# Fitting a nanobody to a PTS sugar transporter subunit IIA

The surface that the binder covers is a patch of helices and adjoining loops on PTS sugar transporter subunit IIA from Selenomonadaceae. It mixes aromatic, aliphatic and charged side chains.

Target sequence: MKMIFVANEHLATALQESLAGYFDRPDTAAVDFCYPDHEAGTRRLAKILSEALDRNPAENFLILADTFGSTAYNETSLLLSRTGLSGRAVVVTGMNLPMAIKYYGLKDAVSLGYLHELQEDAAKESYAG

Starting nanobody (VHH): QVKLEESGGGLVQAGGSLRLSCAASERIFNTLNDAWFRQAPGAEREFVAVIVRIGGFTYYADSVKGRFTISRDNAKVTVYLQMNNLKREDTAVYFCAVSLKGPGFVSPESYNYWGQGTQVTVSS

In silico complex, binder last:
Amino acid sequence: MKMIFVANEHLATALQESLAGYFDRPDTAAVDFCYPDHEAGTRRLAKILSEALDRNPAENFLILADTFGSTAYNETSLLLSRTGLSGRAVVVTGMNLPMAIKYYGLKDAVSLGYLHELQEDAAKESYAG
Amino acid sequence: QVKLEESGGGLVQAGGSLRLSCAASERIFNTLNDAWFRQAPGAEREFVAVIVRIGGFTYYADSVKGRFTISRDNAKVTVYLQMNNLKREDTAVYFCAVSLKGPGFVSPESYNYWGQGTQVTVSS
């Protein structure tokens, strides 16, 4: 399964680099949606998805996004819908380093459905009223 | 040189409990994943449980989920495996393992340090 970081500005690249402290040369991608040209971010994400599918037509995607409603999140969600990939991707918002470590460590050992359930549990536990 | 030592193994009746401990001979520097693996006679070493130091995340093999609990005592640099409701299928040599880096949590290749193993035997 392919893990991808998406975020406004430079957070995706920063988190990707931080993950390398815990895994040797982790196989991930990062897309920074930088103002004012967020469309460059969308094009980069589309290319990453296309290349992954060329290598493995059955590839699934685990996408960690900075926050719900960000440009990165919205463009990612729209792209997945337009390309028919929504059922083959899990998008997790509120990304941070512990989350990246958890998901990367499991991505090749668990199903997409398990990751979807794990996302729902994390969001519930992170919510404080 | 870092050495890992397991303890707490032995013979137990089905339905019983055991607690395994893993201690390091000296502190392993930097970020660690602590895990338990097991190997039954004639089988490959299989993943049992992992605890990730950053965030405290735990993950279990399906065959032990709900019965086994991994935990870590950071002050003693000790990791534990609490094994409840033991079954004959749990009979194996149990190994603790520690990772600095690797391709993931579940594969033995991800782990840099290994103990010698402790035998767990579950009788009917």

On the target, the patch takes in Ala20 to Asp24 and scattered residues from Leu97 to Leu118. Numbering runs sequentially along each chain, without an antibody scheme. Every structure and binding effect described here is a computational prediction, with no measurement behind it.

Each candidate is made from the current lead, the best design so far, and compared with it. The first lead is the starting nanobody, which cannot be placed on the target with confidence.

## F57I, L100M and F105L

What happens when two binder phenylalanines become aliphatic and Leu100 becomes methionine? Computed binding goes down. The side chains stay hydrophobic but change shape. Neither design has a reliable placement, so contacts cannot explain the drop.

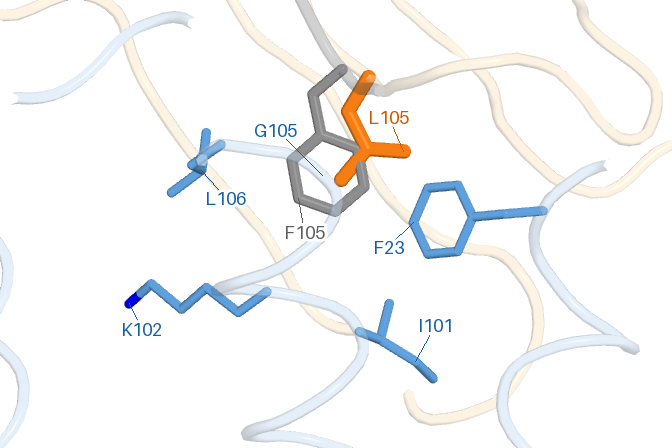
Binder change F105L, with the old side chain gray, the new one orange, and target Phe23, Ile101, Lys102, Gly105 and Leu106 blue. Only one of the repeated predictions is pictured each time, with dashes for its possible hydrogen bonds; the text goes by what most predictions agree on, which may be fewer bonds.

## T31I, I54W and G104E

How does the binder fare with a larger residue in each of its three binding loops, the CDRs? It ranks lower than the start. The changes add bulk and a negative charge, but where these would meet the target remains uncertain.

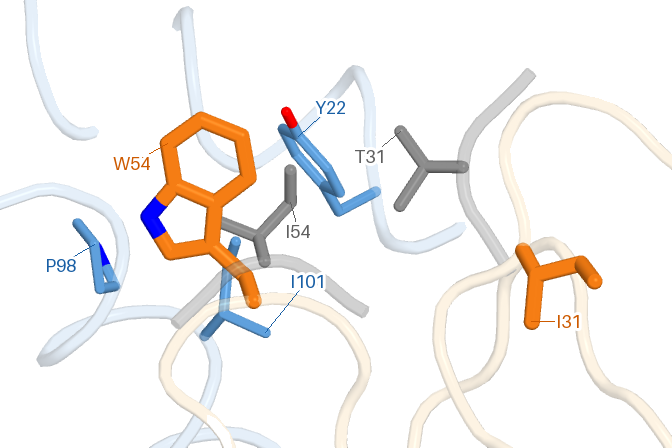
Binder changes I54W and T31I with target Tyr22, Pro98 and Ile101.

## F57H and G104R

What do a more polar ring in CDR2 and a positive charge in CDR3 bring? Predicted affinity is lower. Both charges at binder position 104 have now appeared in losing candidates, though accompanying changes and uncertain placement leave the cause open.

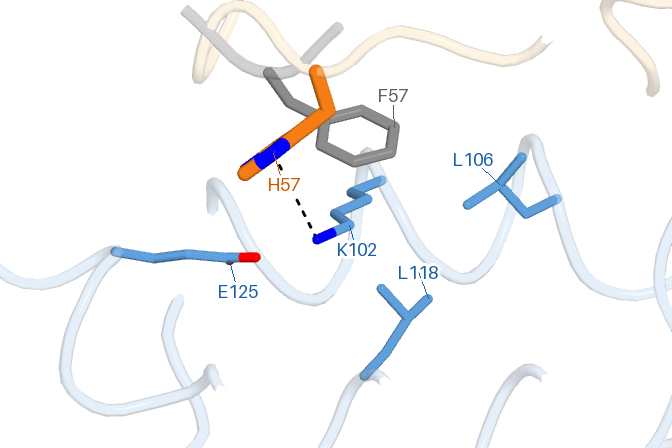
Binder change F57H with target Lys102, Leu106, Leu118 and Glu125.

## L100P, K101G and F105G

What follows from putting a proline and two glycines into CDR3? The candidate scores below the start. Proline restricts the backbone and glycine loosens it, so the loop may change shape, but no dependable complex is available to check this.

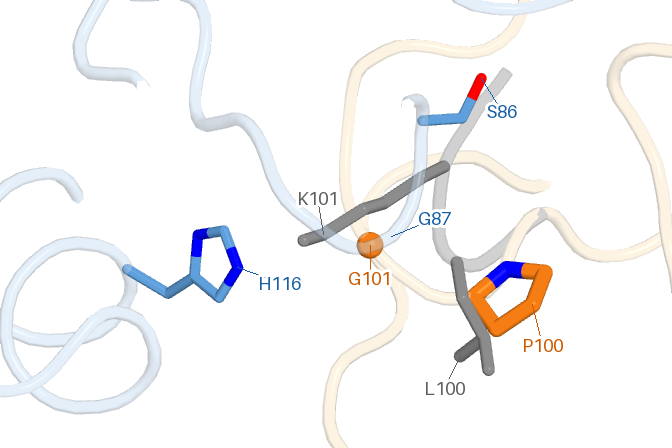
Binder changes K101G and L100P with target Ser86, Gly87 and His116, the old binder superimposed on the new pose.

## T31V, V52Q and Y59F

What if binder positions 31 and 59 lose their hydroxyls while 52 gains an amide? Computed binding falls. Redistributing polar groups across CDR1 and CDR2 in this way leaves the binder's position unresolved.

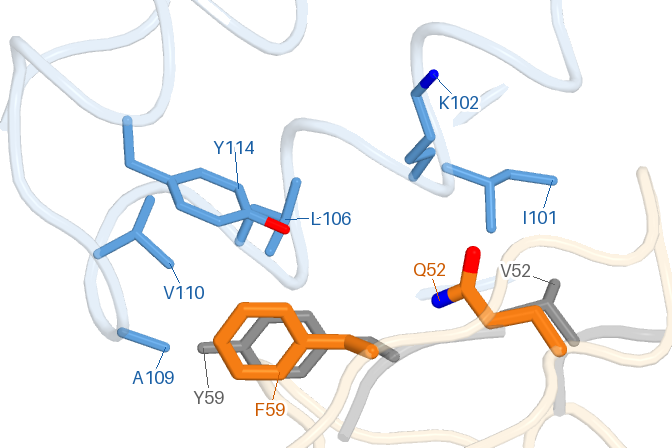
Binder changes Y59F and V52Q with target Ile101, Lys102, Leu106, Ala109, Val110 and Tyr114.

## Y59R and L100V

How does an arginine in CDR2 combine with a shorter branched residue in CDR3? The pair ranks lower than the start. A ring gives way to a flexible, charged chain, but there are no trustworthy contacts to interpret.

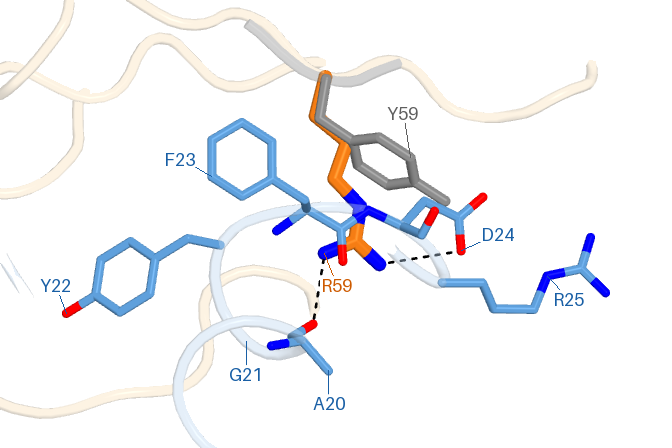
Binder change Y59R with target Ala20 through Arg25, the old binder superimposed on the new pose.

## Y59R, L100M and F105Q

What does the same arginine do alongside methionine and glutamine in CDR3? Predicted affinity is again lower, and placement is still uncertain. Y59R is never tested alone, so its share is unknown. The start remains the current lead.

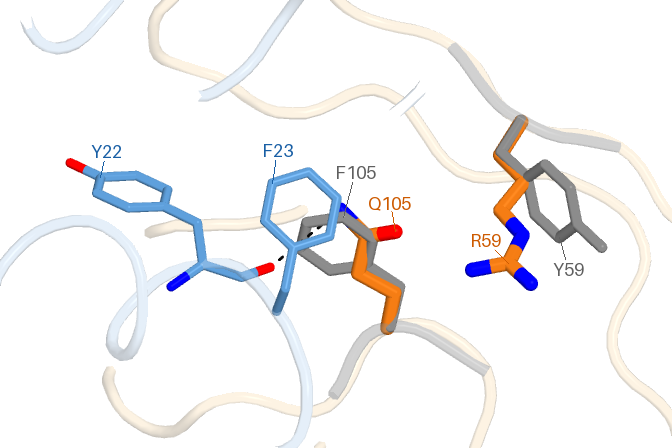
Binder changes F105Q and Y59R with target Tyr22 and Phe23, the old binder superimposed on the new pose.

## T31V, L32N and G104S

What comes of valine and asparagine in CDR1 with serine in CDR3? Computed binding goes up, and all three changes carry forward.

The binder now has a confident placement. Its Asn32 rests against target Tyr22, its Ser104 grazes target Gly105, and its Val31 makes no consistent contact. An amide can lie against a ring while remaining comfortable near water, which may suit this spot. Without a reliable earlier placement or a single-change comparison, however, the credit belongs to the group.

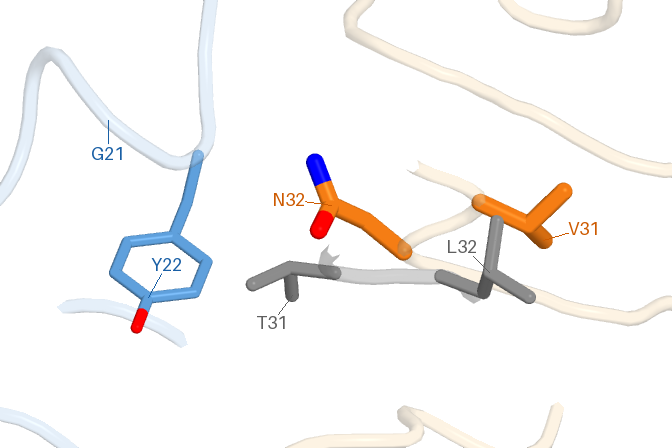
Binder changes L32N and T31V with target Gly21 and Tyr22.

## I54K, K101I and S104R

What if binder positions 54 and 104 gain positive charges while 101 loses one? The candidate scores far below the current lead.

In the lead, binder Ile54 lies against target Tyr22 and Ile101. Binder Lys101 runs along target Gly21 to Asp24 and hydrogen-bonds to the backbone of target Ala20. The candidate has no reliable placement. Plausibly, lysine is costly to bury at 54, while isoleucine at 101 lacks the reach and the side-chain donor needed there.

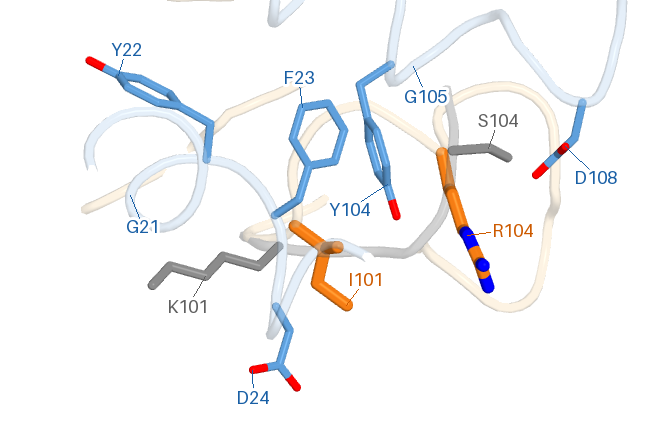
Binder changes K101I and S104R, overlaid on the earlier design's pose, with target Gly21 through Asp24, Tyr104, Gly105 and Asp108.

## I54L and S110D

How does an isomer swap in CDR2 fare with a new acid in CDR3? Predicted affinity is lower, and the placement becomes uncertain.

Leucine keeps the hydrophobic character with which binder Ile54 meets target Tyr22 and Ile101, and binder Ser110 has no lasting contact to lose. The contacts do not explain this result.

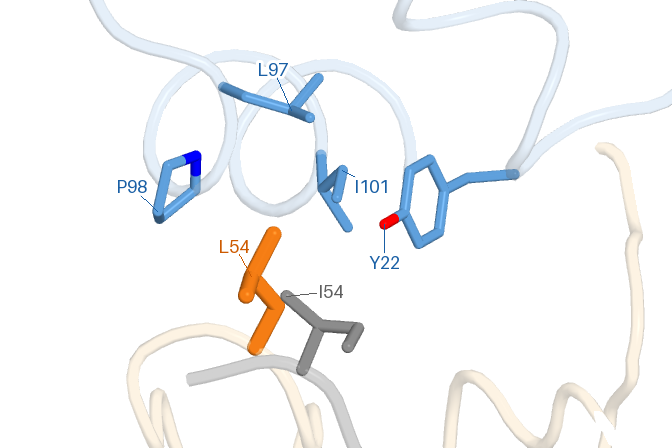
Binder change I54L with target Tyr22, Leu97, Pro98 and Ile101.

## F57R, S104T and F105W

What happens when one binder phenylalanine becomes arginine, another becomes tryptophan, and Ser104 gains a methyl group? Computed binding drops sharply.

The lead's Phe57 leans on target Lys102 and Leu106. Its Phe105 nestles among target Phe23, Ile101, Lys102, Gly105 and Leu106, with a backbone-to-backbone hydrogen bond to Gly105. The candidate cannot be placed confidently. Arginine may be repelled by target Lys102, and tryptophan may fit poorly where phenylalanine sits.

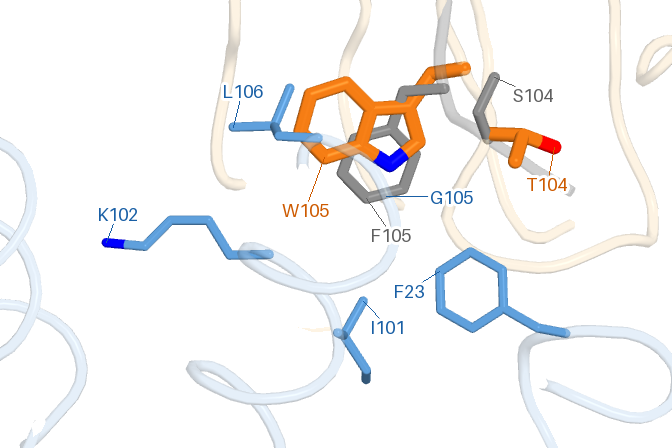
Binder changes F105W and S104T, overlaid on the earlier design's pose, with target Phe23, Ile101, Lys102, Gly105 and Leu106.

## V52N, S104Y and F105Y

What do an amide in CDR2 and neighbouring tyrosines in CDR3 do? The candidate ranks far lower and has no dependable placement.

The lead's Val52 and Ser104 only brush target Ile101 and Gly105, respectively, whereas its Phe105 is well surrounded. A hydroxyl on that ring may lack room or a bonding partner, though either of the other changes could also be responsible.

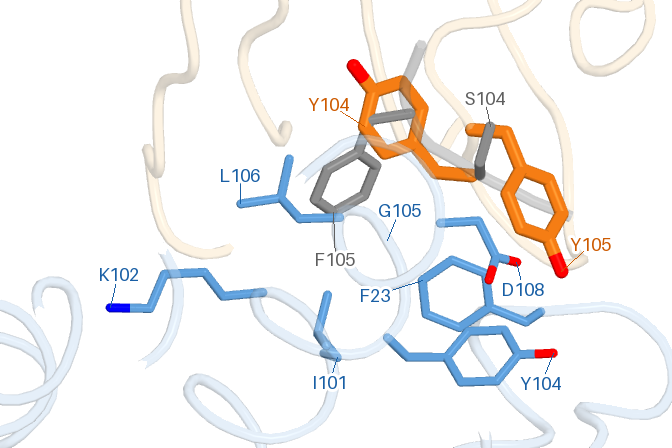
Binder changes F105Y and S104Y, overlaid on the earlier design's pose, with target Phe23, Ile101, Lys102, Tyr104, Gly105, Leu106 and Asp108.

## I54L and P103R

How does leucine at binder position 54 fare with arginine at 103? Predicted affinity is much higher, and this candidate becomes the current lead.

Binder Leu54 keeps the contacts with target Tyr22 and Ile101 and also reaches Leu97. Where binder Pro103 only skims target Tyr104, Arg103 hydrogen-bonds to the backbone of target Asp24 and Arg25. Binder Gly102 also gains a backbone-to-backbone bond with target Asp24, perhaps because removing proline frees the loop. Since I54L ranks lower when paired with S110D, P103R is an appealing explanation, but neither change is isolated.

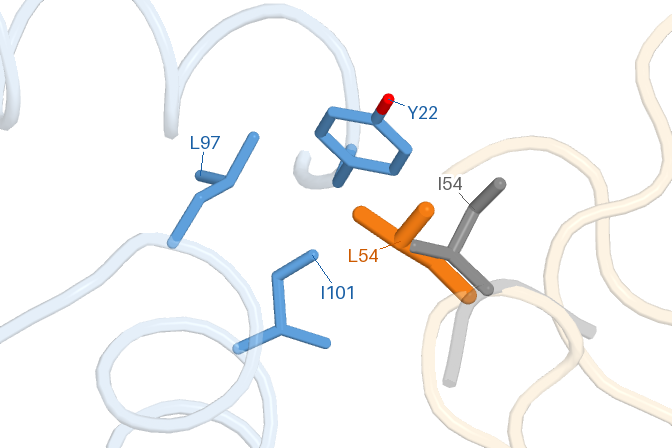
Binder change I54L with target Tyr22, Leu97 and Ile101.

## L54P and L100F

What if two binder leucines become proline and phenylalanine? The candidate scores below the current lead.

Binder Pro54 still meets target Tyr22 and Ile101 but no longer reaches Leu97. Binder Phe100, like the leucine it replaces, only grazes target Tyr22. The likely cost is lost packing or a constrained CDR2, with no added contact from the new ring to compensate.

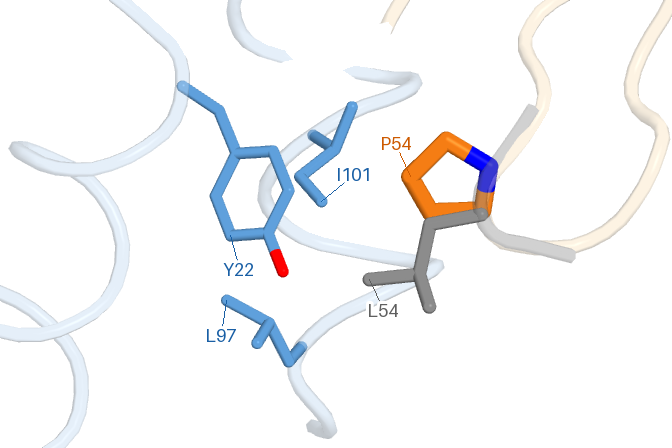
Binder change L54P with target Tyr22, Leu97 and Ile101.

## N33S, S99M and S104M

What results from a serine in CDR1 and two methionines in CDR3? Computed binding rises, and all three changes join the current lead.

Binder Met104 lies against target Asp108 and Ala109, whereas serine only brushes target Gly105. Binder Met99 gains a light touch on target Phe23, while position 33 still has no consistent contact. Elsewhere, binder Asn32 gains a hydrogen bond to the backbone of target Tyr22, and binder Val52 settles against target Ile101. Methionine's reach and a closer overall fit may both contribute.

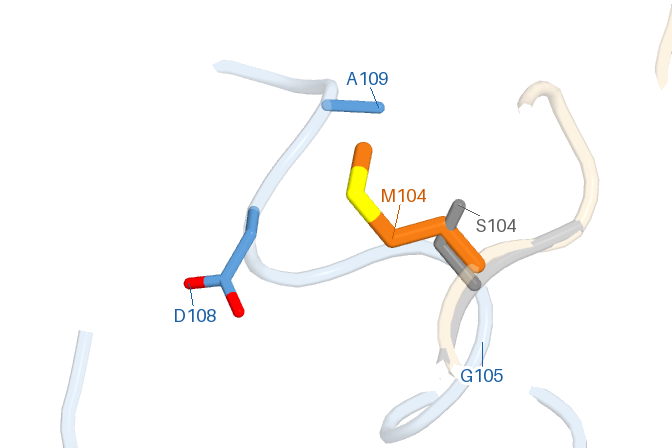
Binder change S104M with target Gly105, Asp108 and Ala109.

## N30T, L54S and F105Y

How does the binder respond to a new hydroxyl in each CDR? It ranks far lower, and its placement is no longer reliable.

The lead's Leu54 contacts target Tyr22, Leu97, Pro98 and Ile101, a hydrophobic patch that small, polar serine probably covers poorly. Tyrosine may again disturb the site of binder Phe105. Binder Asn30 has no steady contact at stake.

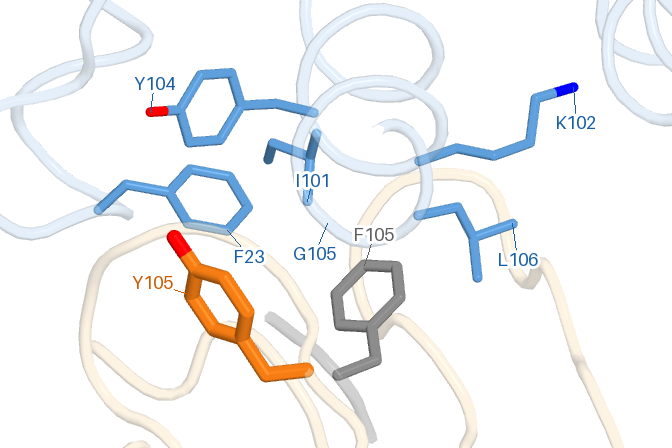
Binder change F105Y, overlaid on the earlier design's pose, with target Phe23, Ile101, Lys102, Tyr104, Gly105 and Leu106.

## N32L and M104G

What happens when binder positions 32 and 104 return to their starting residues? Predicted affinity is lower.

Binder Leu32 touches target Tyr22 and Phe23 but cannot make asparagine's hydrogen bond. Binder Gly104 gives up target Asp108 and Ala109 and merely skims Phe23 and Gly105. Binder Val52, Leu54 and Phe57 also lose their packing against target Ile101, Pro98 and Leu118, respectively, suggesting that these changes affect how CDR2 is seated.

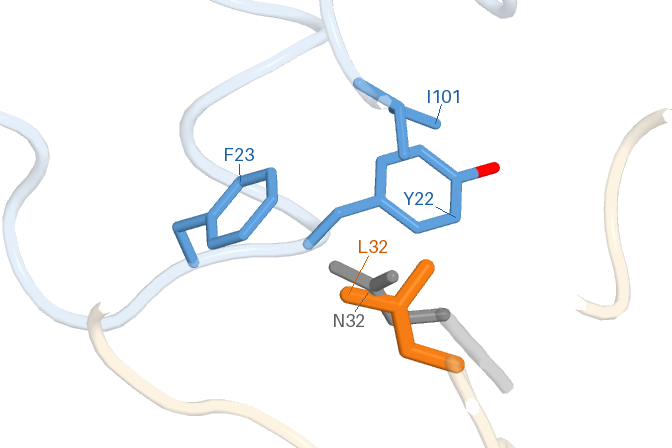
Binder change N32L with target Tyr22, Phe23 and Ile101.

## R103S and F105V

What is the effect of shortening two CDR3 side chains? Computed binding goes down steeply.

Binder Val105 keeps the backbone bond to target Gly105 and still meets Gly105 and Leu106, but it loses target Phe23, Ile101 and Lys102. In the current lead, binder Arg103 no longer shows its earlier hydrogen bonds and only brushes target Phe23, Tyr104 and Gly105, just as serine does. The missing ring is therefore the likelier cause.

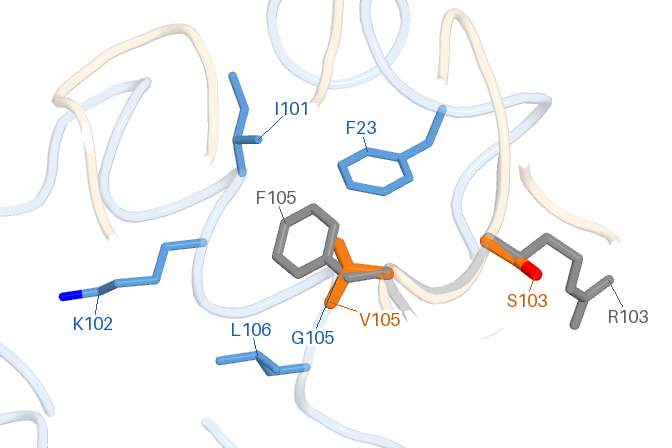
Binder changes F105V and R103S with target Phe23, Ile101, Lys102, Gly105 and Leu106.

## The resulting design

The best design is the candidate that adds N33S, S99M and S104M. Relative to the start, it carries T31V, L32N, N33S, I54L, S99M, P103R and G104M. It ranks far higher than the start, and its interface is predicted with confidence.

Final sequence: QVKLEESGGGLVQAGGSLRLSCAASERIFNVNSDAWFRQAPGAEREFVAVIVRLGGFTYYADSVKGRFTISRDNAKVTVYLQMNNLKREDTAVYFCAVMLKGRMFVSPESYNYWGQGTQVTVSS

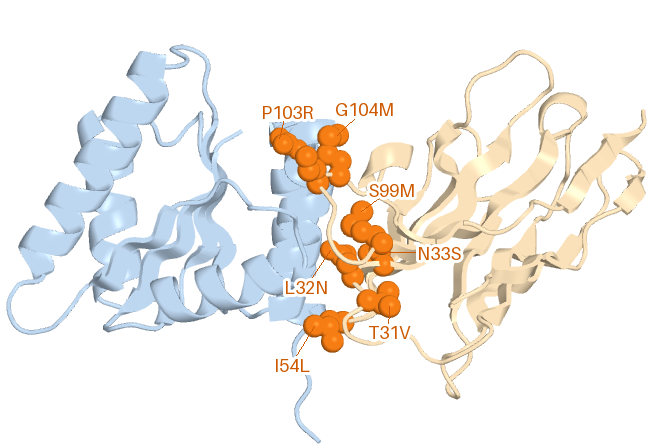
The whole final complex, with the target pale blue, the binder pale orange, and side chains that differ from the start as orange spheres.

## What this target wants from a binder

Because every candidate combines changes, preferences at single positions are inferences. The predictions favor a hydrophobic centre, with binder Phe105 lying between target Phe23 and the helix bearing Ile101 to Leu106. In CDR2, they favor aliphatic Val52 against target Ile101 and Leu54 against target Tyr22, Leu97, Pro98 and Ile101. Aromatic residues extend the interface: binder Phe57 meets target Lys102, Leu106 and Leu118, and binder Tyr59 meets target Leu106, Val110 and Tyr114.

Beside that centre, the predictions favor hydrogen bonds to the target's backbone, from binder Asn32 to Tyr22, from long, polar Lys101 to Ala20, and from the backbone of Gly102 to Asp24. A long, flexible Met104 on the binder covers target Asp108 and Ala109, with binder Val106 also resting on Ala109.

The predictions disfavor combinations that replace binder Phe105, whether with something smaller, larger or more polar. They also argue against lysine, serine or proline at binder position 54, polar or charged replacements at 52, 57 and 59, and the loss of the side chains at 32 and 101 that bond to the target's backbone.